Student: The target is an IS30 family transposase from Bacillota (the family of transposases and their inactivated derivatives), and this may be just one domain of it: MAVYKSITFDNRKKIAALYAKGMSISDISDEVGVALRTLYVELKRGATGKLDQNQRPAYDPVLAQRTYQENIRRRGSGPKRKEVKK
The starting antibody Fv, with VH and VL each numbered straight through from the first residue: VH: QVQLVQSGGEVKKPGASVKVSCKASGYTFTRFLISWVRQAPGQGLEWMGWIDPKSGKTNYEQKFQGRVTMTTDTSTGTAYMELRSLTSDDTAVYYCARSLGGVDDPGLRHALDVWGQGTTVTVSS VL: DIQLTQSPDSLAVSLGERATINCKSSQSLYDEDIGQLLLAWYQQKPGQPPKLLIYWADVRVSGVPDRFSGSGSGTDFTLTISSLQAEDVAVYYCQQYLSSPVTFGGGTKVDIK

Structure prediction before any mutation:
């Protein structure tokens, strides 16, 4: 099941906690109930380029949330971006 | 610090074997694959295969099947690559390198983030 | 096997100018099961092992200067050095890790003009 629209910040925190324990990406997919593809796309959104405490590529849920929000803004951009002034 | 330290260079005659060691430190050795890559003088990089230190499972590039054996000693965190029936075409620098992930992390397991310093093997008659 | 063709074989660029290195794959490097492009870039200086710069086509490893960037889609990939520095003189390799056997491009030597 694609859960791209259902990934919440609470889900991101849960992913981060399990990932920090060293759980495999496939097991995290099963535990959180997100498709493997969705989880890998999410890991890239939060990729810092650093290694985590398990010496695996780090995942930052705050960065992932910002990246997701930025990607959504760009897809809906164009004339409306200029019209969003306060 | 994640680090891979390899054994010293060797000079061999054709038909001999060489066994290169790769001592890992700074991470959980059994969590990540070790790949072996070689580079002949003035040439590019050639992948030889990988080993999963947890299971001992290997995957060898076809041209090395039957001539290469990759092993690990998990008690010392050391990987080994033995290449048999050497010819002058095997003269190269041999590298071990750690993957970003293990066999259970398919999107990470073959990008190579930490490399050993290299071991020069010279095969001359 | 997946073949990677790098171009150019060598390239001379003035300090502070843009260097562009291309890597073309014989087949798509997009893994549909995980939604990622499985291409990496390495820098190798004389007498040194390769150093991973970029994985998943565009994720820069920590400690790699932000003048290095990767891009691409499907079969066509680019490594860009936005403002070449003296310490960037090296050979650069692309690598696919979609399928066995793992393969590397032939390398691109970058020099100061």
């Amino acid at each position: 099941m694609a859960v791209y629209k259902s990934i919440t910040f609470d889900n991101r925190k849960k992913i981060a906690a399990l990932y920090a324990k060293g759980m495999s990406i496939s097991d995290i997919s099963d535990e959180v109930g997100v498709a493997l593809r969705t989880l890998y796309v999410e890991l890239k959104r939060g990729a810092t380029g650093k290694l985590d405490q398990n010496q695996r590529p780090a995942y930052d849920p705050v960065l992932a949330q910002r990246t997701y929000q930025e990607n959504i803004r760009r897809r809906g951009s164009g004339p409306k971006r200029k019209e969003v002034k306060k | 610090q994640v680090q891979l330290v390899q054994s010293g260079g060797e000079v061999k005659k054709p038909g001999a074997s060489v066994k290169v060691s790769c001592k890992a430190s700074g991470y959980t050795f059994t969590r990540f694959l070790i790949s072996w890559v070689r580079q002949a003088p003035g040439q590019g990089l050639e992948w030889m295969g990988w080993i999963d230190p947890k299971s001992g499972k290997t995957n060898y590039e076809q041209k090395f099947q039957g001539r290469v054996t990759m092993t690990t000693d998990t008690s010392t965190g050391t990987a080994y690559m033995e290449l048999r029936s050497l010819t002058s075409d095997d003269t190269a620098v041999y590298y071990c390198a750690r993957s970003l992930g293990g066999v259970d992390d398919p999107g990470l397991r073959h990008a190579l983030d930490v490399w050993g310093q290299g071991t020069t093997v010279t095969v001359s008659s | 096997d997946i073949q990677l063709t790098q171009s150019p074989d060598s390239l001379a660029v003035s300090l502070g100018e843009r260097a562009t290195i291309n890597c073309k794959s014989s087949q798509s490097l997009y893994d549909e099961d995980i939604g990622q492009l499985l291409l990496a870039w390495y820098q190798q200086k004389p007498g040194q092992p390769p150093k991973l710069l970029i994985y998943w086509a565009d994720v820069r490893v920590s400690g790699v200067p932000d003048r290095f960037s990767g891009s691409g889609s499907g079969t066509d990939f680019t490594l860009t050095i936005s403002s070449l520095q003296a310490e960037d003189v090296a050979v650069y390799y692309c690598q696919q890790y979609l399928s066995s056997p793992v393969t590397f491009g032939g390398g691109t030597k970058v020099d100061i003009k």
Both the structures and every shift in binding discussed here are computed, not measured. The first step is VH Arg31Leu, in CDR-H1. What does the arginine do, and what happens without it?

Tutor: VH Arg31 sits close to target Arg56, so two positive charges face each other. With leucine there, predicted affinity is lower, and the starting design stays the current lead. VH Leu31 finds no steady contact on the target. VH Pro106 now packs against target Tyr40, and the backbones of VL Asp33 and target Arg37 share a hydrogen bond, yet the score still falls. Relieving a charge clash should help, so the contacts don't explain this result.

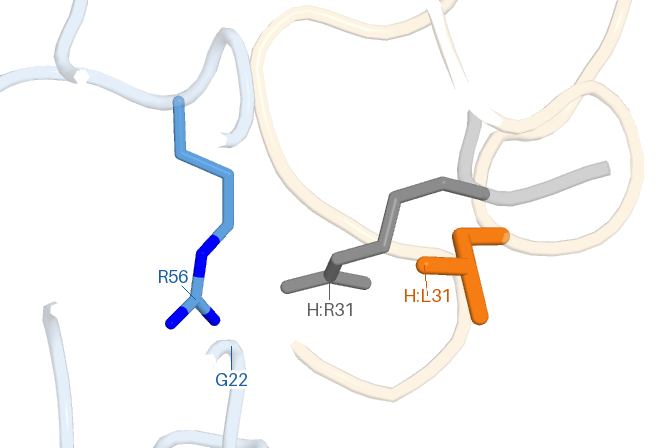
VH Arg31Leu near target Gly22 and Arg56, with the old side chain in gray, the new one in orange and the target's residues in blue. The close-ups each come from a single predicted structure, whose polar contacts are dashed; only those that persist from model to model count as bonds in the text.

Student: Next come two replacements together in CDR-H1: VH Tyr27Leu and VH Phe32Arg. What were those rings touching?

Tutor: Both pack against target Gln55, and VH Phe32 also covers target Arg56. The calculation strongly disfavors the pair, so the current lead is unchanged. VH Leu27 hardly reaches Gln55, while VH Arg32 hydrogen-bonds to the backbone of target Asn54 and Gln55 and still packs on Gln55. One likely factor is charge, since VH Arg32 brings a second arginine toward target Arg56, but the step can't divide the loss between the two positions.

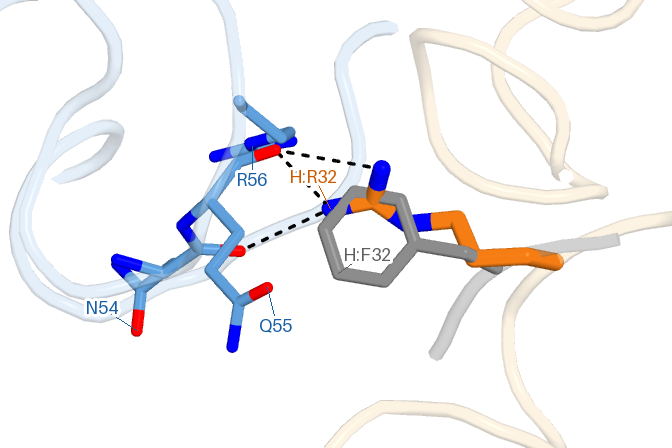
VH Phe32Arg beside target Asn54, Gln55 and Arg56.

Student: Then VH Tyr27Gln, on its own. Could a polar side chain suit target Gln55?

Tutor: The tyrosine's role is to pack on target Gln55. Computed binding goes down with glutamine, and the lead stands. VH Gln27 makes only slight contact with Gln55, although VH Arg98 gains a hydrogen bond to that same residue. The probable reason is the lost aromatic surface, which glutamine can't replace.

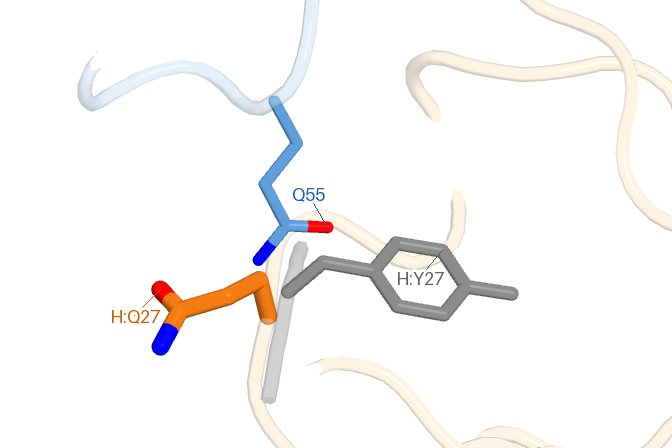
VH Tyr27Gln beside target Gln55.

Student: Now VH Phe32Tyr in CDR-H1 with VL Asp58Glu in CDR-L2. Both look conservative.

Tutor: VH Phe32 packs on target Gln55 and Arg56, and VL Asp58 forms a salt bridge with target Lys44. Even so, the pair scores below the current lead, which is kept. VH Tyr32 hydrogen-bonds to the backbone of target Asn54 and holds Arg56 but loses Gln55. VL Glu58 keeps the salt bridge and also packs on Lys44, while VL Gln36 stops packing there. The drop may reflect the lost packing on Gln55, but with both changes made at once, neither can be blamed.

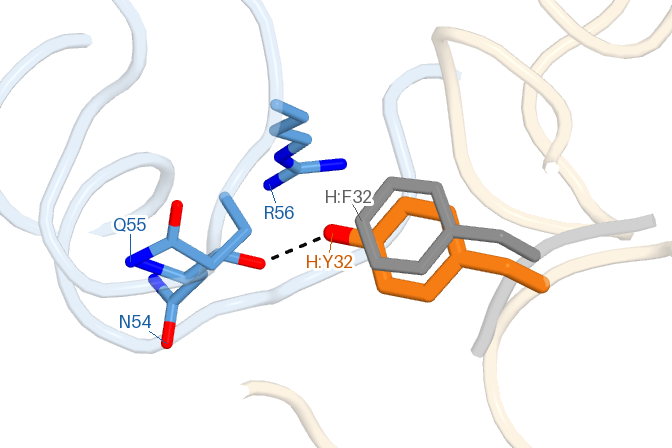
VH Phe32Tyr beside target Asn54, Gln55 and Arg56.

Student: VL Val61Asp is next, also in CDR-L2. Does an acid fit there?

Tutor: VL Val61 only grazes target Gly49. The aspartate is predicted to weaken binding by a large margin, so it isn't carried forward. The model can't place the altered binder reliably, which leaves no new contacts to interpret. The target has lysines nearby, so charge alone would not have suggested such a loss, and the cause stays open.

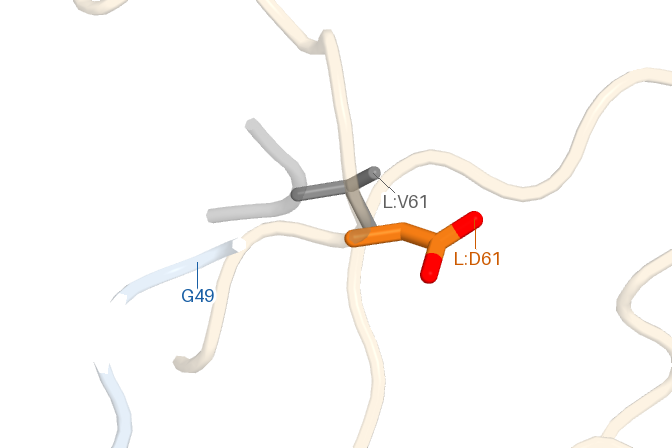
VL Val61Asp near target Gly49.

Student: What about VL Tyr55Ser, in the framework just before CDR-L2?

Tutor: VL Tyr55 lays its ring against target Pro57. Predicted affinity is much lower with serine, and the lead doesn't change. Again no dependable placement emerges. Serine is small and polar, so it probably can't supply the broad surface that the proline rests on.

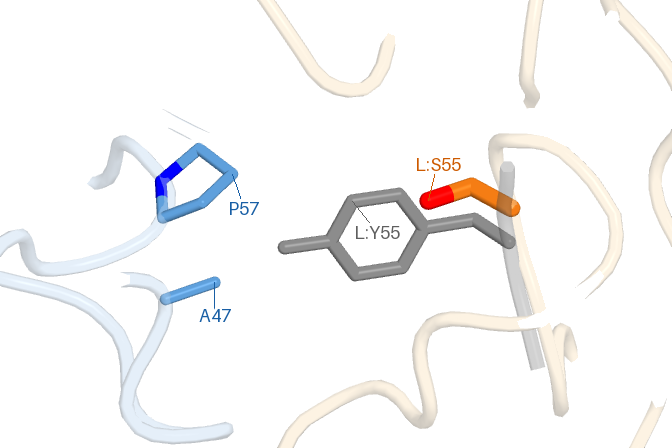
VL Tyr55Ser near target Ala47 and Pro57.

Student: Another pair: VH Gly107Ala in CDR-H3 and VL Val61Thr in CDR-L2. What do they alter?

Tutor: VH Gly107 lightly touches target Tyr40, and VL Val61 lightly touches target Gly49. Together the replacements are disfavored by the calculation, and the current lead remains. VH Ala107 packs on Tyr40, and VL Thr61 touches Gly49 as lightly as valine did. Meanwhile VH Asp105 turns to Tyr40, giving up its salt bridge with target Arg56 and its hydrogen bond to the backbone of target Ile25. Losing that charge pairing plausibly costs more than the new packing returns, though the step doesn't show which replacement is responsible.

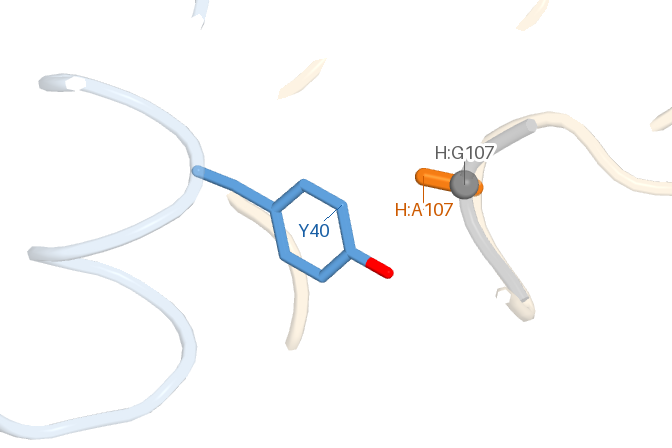
VH Gly107Ala beside target Tyr40.

Student: VL Ser62Thr, in CDR-L2, adds just one methyl group. Does it matter?

Tutor: VL Ser62 packs on target Gly49 and Lys50 and shares a backbone-to-backbone hydrogen bond with Gly49. Threonine scores below the lead, so serine stays. That backbone bond survives, and the new side chain even hydrogen-bonds to the backbone of Gly49 and Lys50, but it no longer packs on Gly49. The extra bulk may fit less well, though the contacts alone don't settle it.

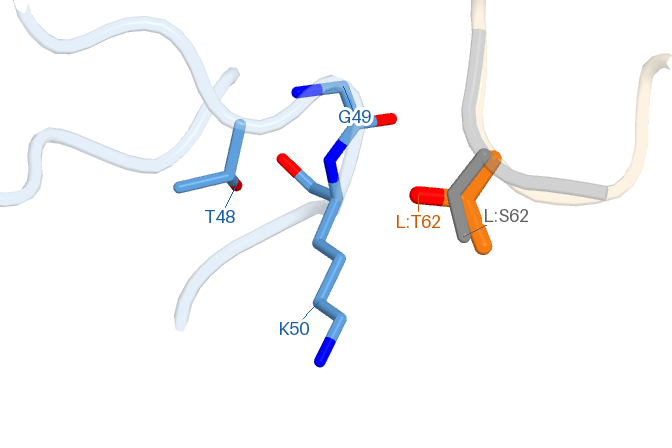
VL Ser62Thr beside target Thr48, Gly49 and Lys50.

Student: Here VL Asp58 changes by itself, to valine. What becomes of target Lys44?

Tutor: It loses its salt bridge with VL Asp58. Computed binding goes down, and the aspartate is retained. VL Val58 scarcely meets Lys44, and VL Ile34 also stops packing on target Leu36. The simplest inference is that an uncharged side chain can't answer the lysine's positive charge.

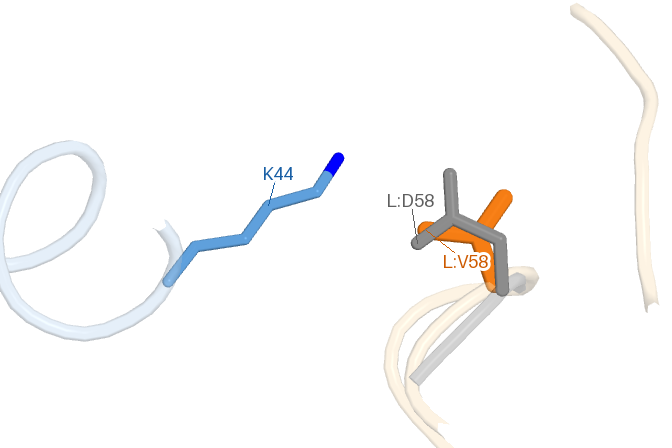
VL Asp58Val beside target Lys44.

Student: VH Leu108Pro, in CDR-H3, swaps one nonpolar residue for another. Is that harmless?

Tutor: VH Leu108 packs on target Pro57. The calculation disfavors proline heavily, and the lead is untouched. The binder loses any trustworthy placement on the target, so there are no new contacts to read. Proline is more rigid than leucine, which may upset the loop, but that is only an inference.

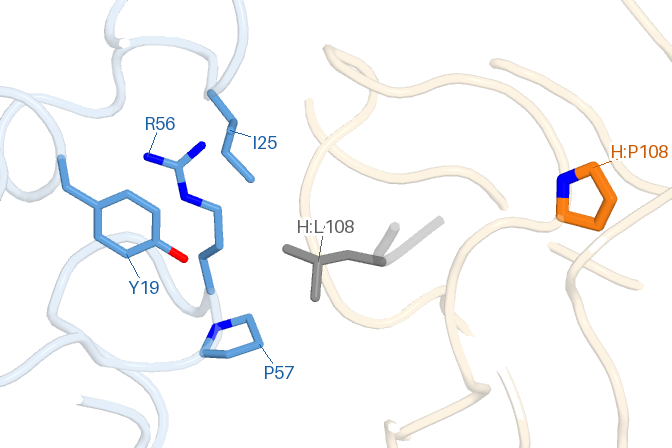
VH Leu108Pro, laid onto the earlier design's pose, near target Tyr19, Ile25, Arg56 and Pro57.

Student: VH Asp105Glu, in CDR-H3, keeps the charge and lengthens the side chain. What is at stake?

Tutor: VH Asp105 forms a salt bridge with target Arg56, packs on target Ile25 and hydrogen-bonds to that residue's backbone. Glutamate is predicted to strengthen binding, and it becomes part of the current lead. VH Glu105 keeps the salt bridge and the packing but not the hydrogen bond, while VL Gln36 now packs on target Tyr40. The longer acid may simply suit the arginine better.

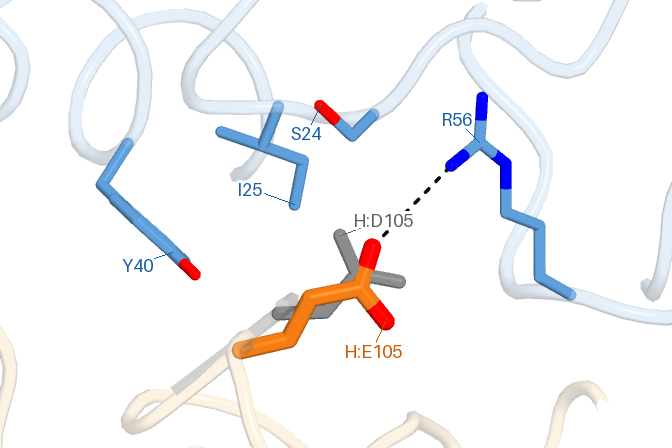
VH Asp105Glu beside target Ser24, Ile25, Tyr40 and Arg56.

Student: On that new lead, VL Val102Pro in CDR-L3. Does this residue touch anything?

Tutor: It has no steady contact with the target. Predicted affinity is essentially unchanged, and valine is kept. VL Pro102 makes no steady contact either, which fits the flat result.

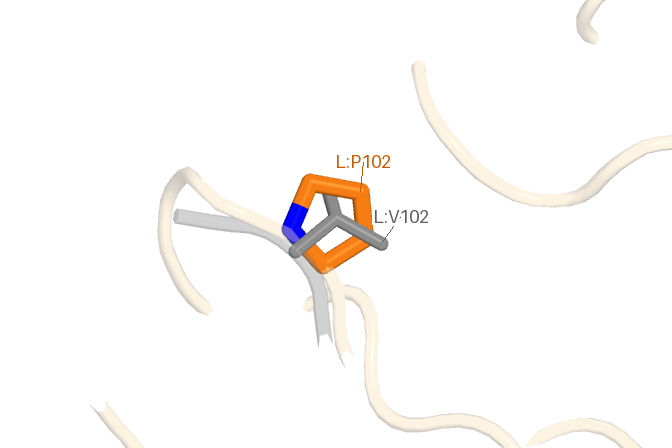
VL Val102Pro, with no target residue close enough to be drawn.

Student: Two CDR-L1 replacements follow: VL Asp33Lys and VL Gln36Leu. Isn't a lysine risky beside target Arg37?

Tutor: VL Asp33 barely reaches Arg37. VL Gln36 packs on target Tyr40 and Lys44 and hydrogen-bonds to the backbone of Tyr40. The pair scores above the lead, and both replacements are carried forward. VL Lys33 still touches Arg37 only lightly. VL Leu36 gives up the hydrogen bond but packs on Tyr40, Val41 and Lys44, while VL Tyr30 and VL Leu37 now pack on target Val84. VL Trp56 loses its packing on Tyr40. The added nonpolar contact is a reasonable explanation, but the two replacements were never separated.

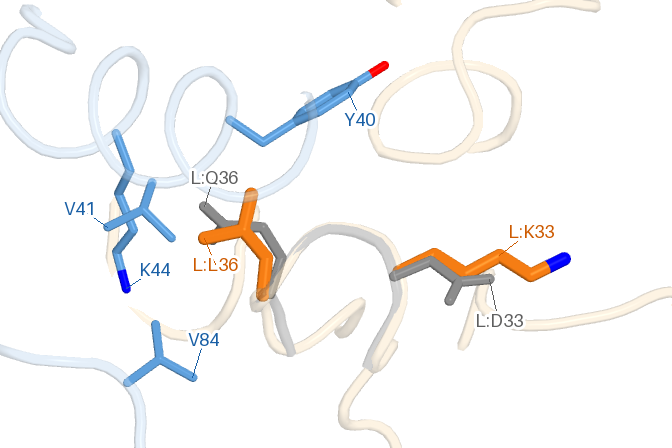
VL Gln36Leu and VL Asp33Lys near target Tyr40, Val41, Lys44 and Val84.

Student: Back to VH, with Arg31Thr in CDR-H1 and Gly107Val in CDR-H3. What does the arginine do in this lead?

Tutor: VH Arg31 is still near target Arg56, but it also packs on target Gly22 and hydrogen-bonds to its backbone. VH Gly107 brushes target Tyr40. The two replacements together are predicted to weaken binding greatly, so neither is kept. VH Thr31 has no steady contact. VH Val107 packs on Tyr40 and VH Glu105 on Arg56, but VH Val2 and VH Tyr27 come away from target Gln55, and VH Phe32 from Arg56. Threonine is probably too short to replace the arginine's reach, though VH Val107 may share the blame.

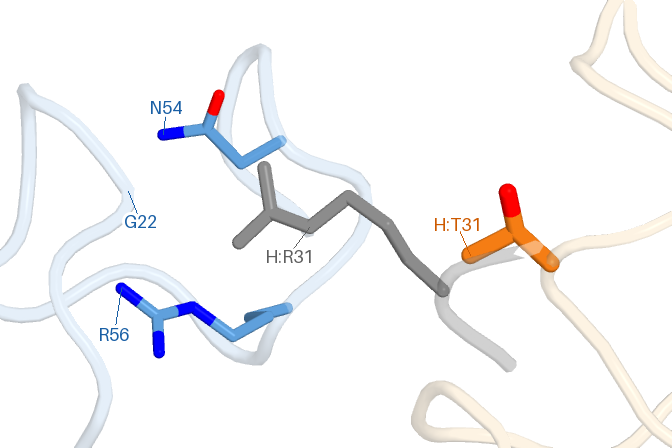
VH Arg31Thr near target Gly22, Asn54 and Arg56.

Student: VL Ile34Val, in CDR-L1, trims one carbon. Does target Tyr40 notice?

Tutor: VL Ile34 packs on Tyr40. Computed binding holds level, and isoleucine stays in the lead. VL Val34 packs on Tyr40 too, so either nonpolar side chain appears to serve.

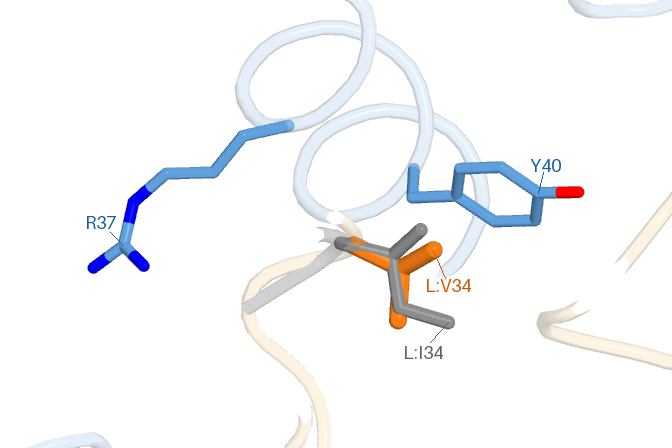
VL Ile34Val beside target Arg37 and Tyr40.

Student: And VH Gly102Tyr, in CDR-H3, where the glycine has no side chain to offer?

Tutor: VH Gly102 makes no steady contact with the target. Tyrosine is favored by the calculation and joins the lead. VH Tyr102 packs on target Ser24 and Arg56. Around it, VH Asp104 gains a hydrogen bond to Ser24, VH Arg98 packs on target Gln55, and VH Glu105 hydrogen-bonds to the backbone of Ile25. A large aromatic ring probably covers surface that glycine left bare.

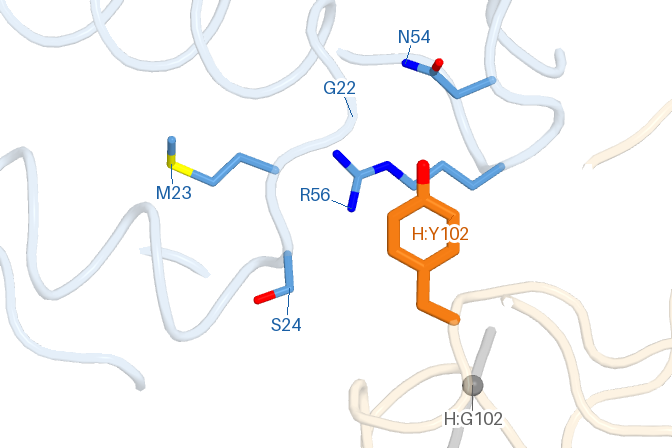
VH Gly102Tyr near target Gly22, Met23, Ser24, Asn54 and Arg56.

Student: Where does that leave the design?

Tutor: This is the best design overall, and its predicted affinity is far higher than the start's. It carries VH Gly102Tyr and Asp105Glu, and VL Asp33Lys and Gln36Leu: VH: QVQLVQSGGEVKKPGASVKVSCKASGYTFTRFLISWVRQAPGQGLEWMGWIDPKSGKTNYEQKFQGRVTMTTDTSTGTAYMELRSLTSDDTAVYYCARSLGYVDEPGLRHALDVWGQGTTVTVSS VL: DIQLTQSPDSLAVSLGERATINCKSSQSLYDEKIGLLLLAWYQQKPGQPPKLLIYWADVRVSGVPDRFSGSGSGTDFTLTISSLQAEDVAVYYCQQYLSSPVTFGGGTKVDIK

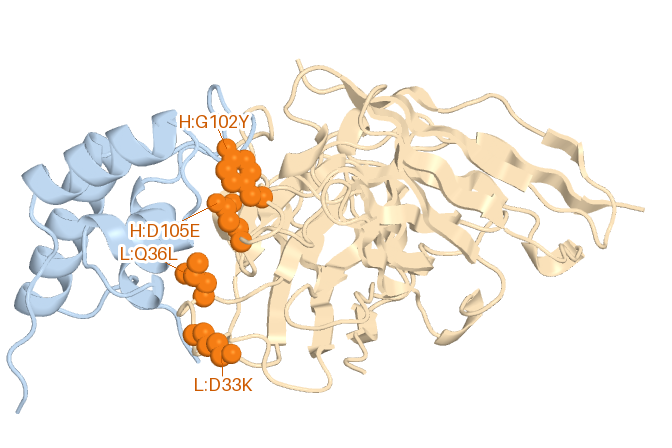
The whole final complex, with the target in pale blue, the binder in pale orange and the side chains that differ from the start as orange spheres.

Student: So what does this target want from a binder?

Tutor: The predictions favor acids facing its positive charges: glutamate at VH 105 for target Arg56, and aspartate at VL 58 for target Lys44. Valine at VL 58 loses ground, while glutamate there was tried only in a losing pair. They favor aromatic rings at VH 27 and VH 102 over target Gln55, Ser24 and Arg56, and at VL 55 against target Pro57. Phenylalanine at VH 32 looks worth keeping, though its alternatives were only tested in pairs. Nonpolar side chains suit VH 108, VL 34 and probably VL 36, where leucine arrived together with VL Lys33.

Arginine at VH 31 is worth keeping despite its neighbor Arg56, as both alternatives lose, one of them in a pair. Serine is preferred over threonine at VL 62. What to avoid is proline at VH 108, aspartate at VL 61, and, more tentatively, any side chain at VH 107, since alanine and valine there each lost alongside another replacement. VL 102, away from the target, seems free to vary.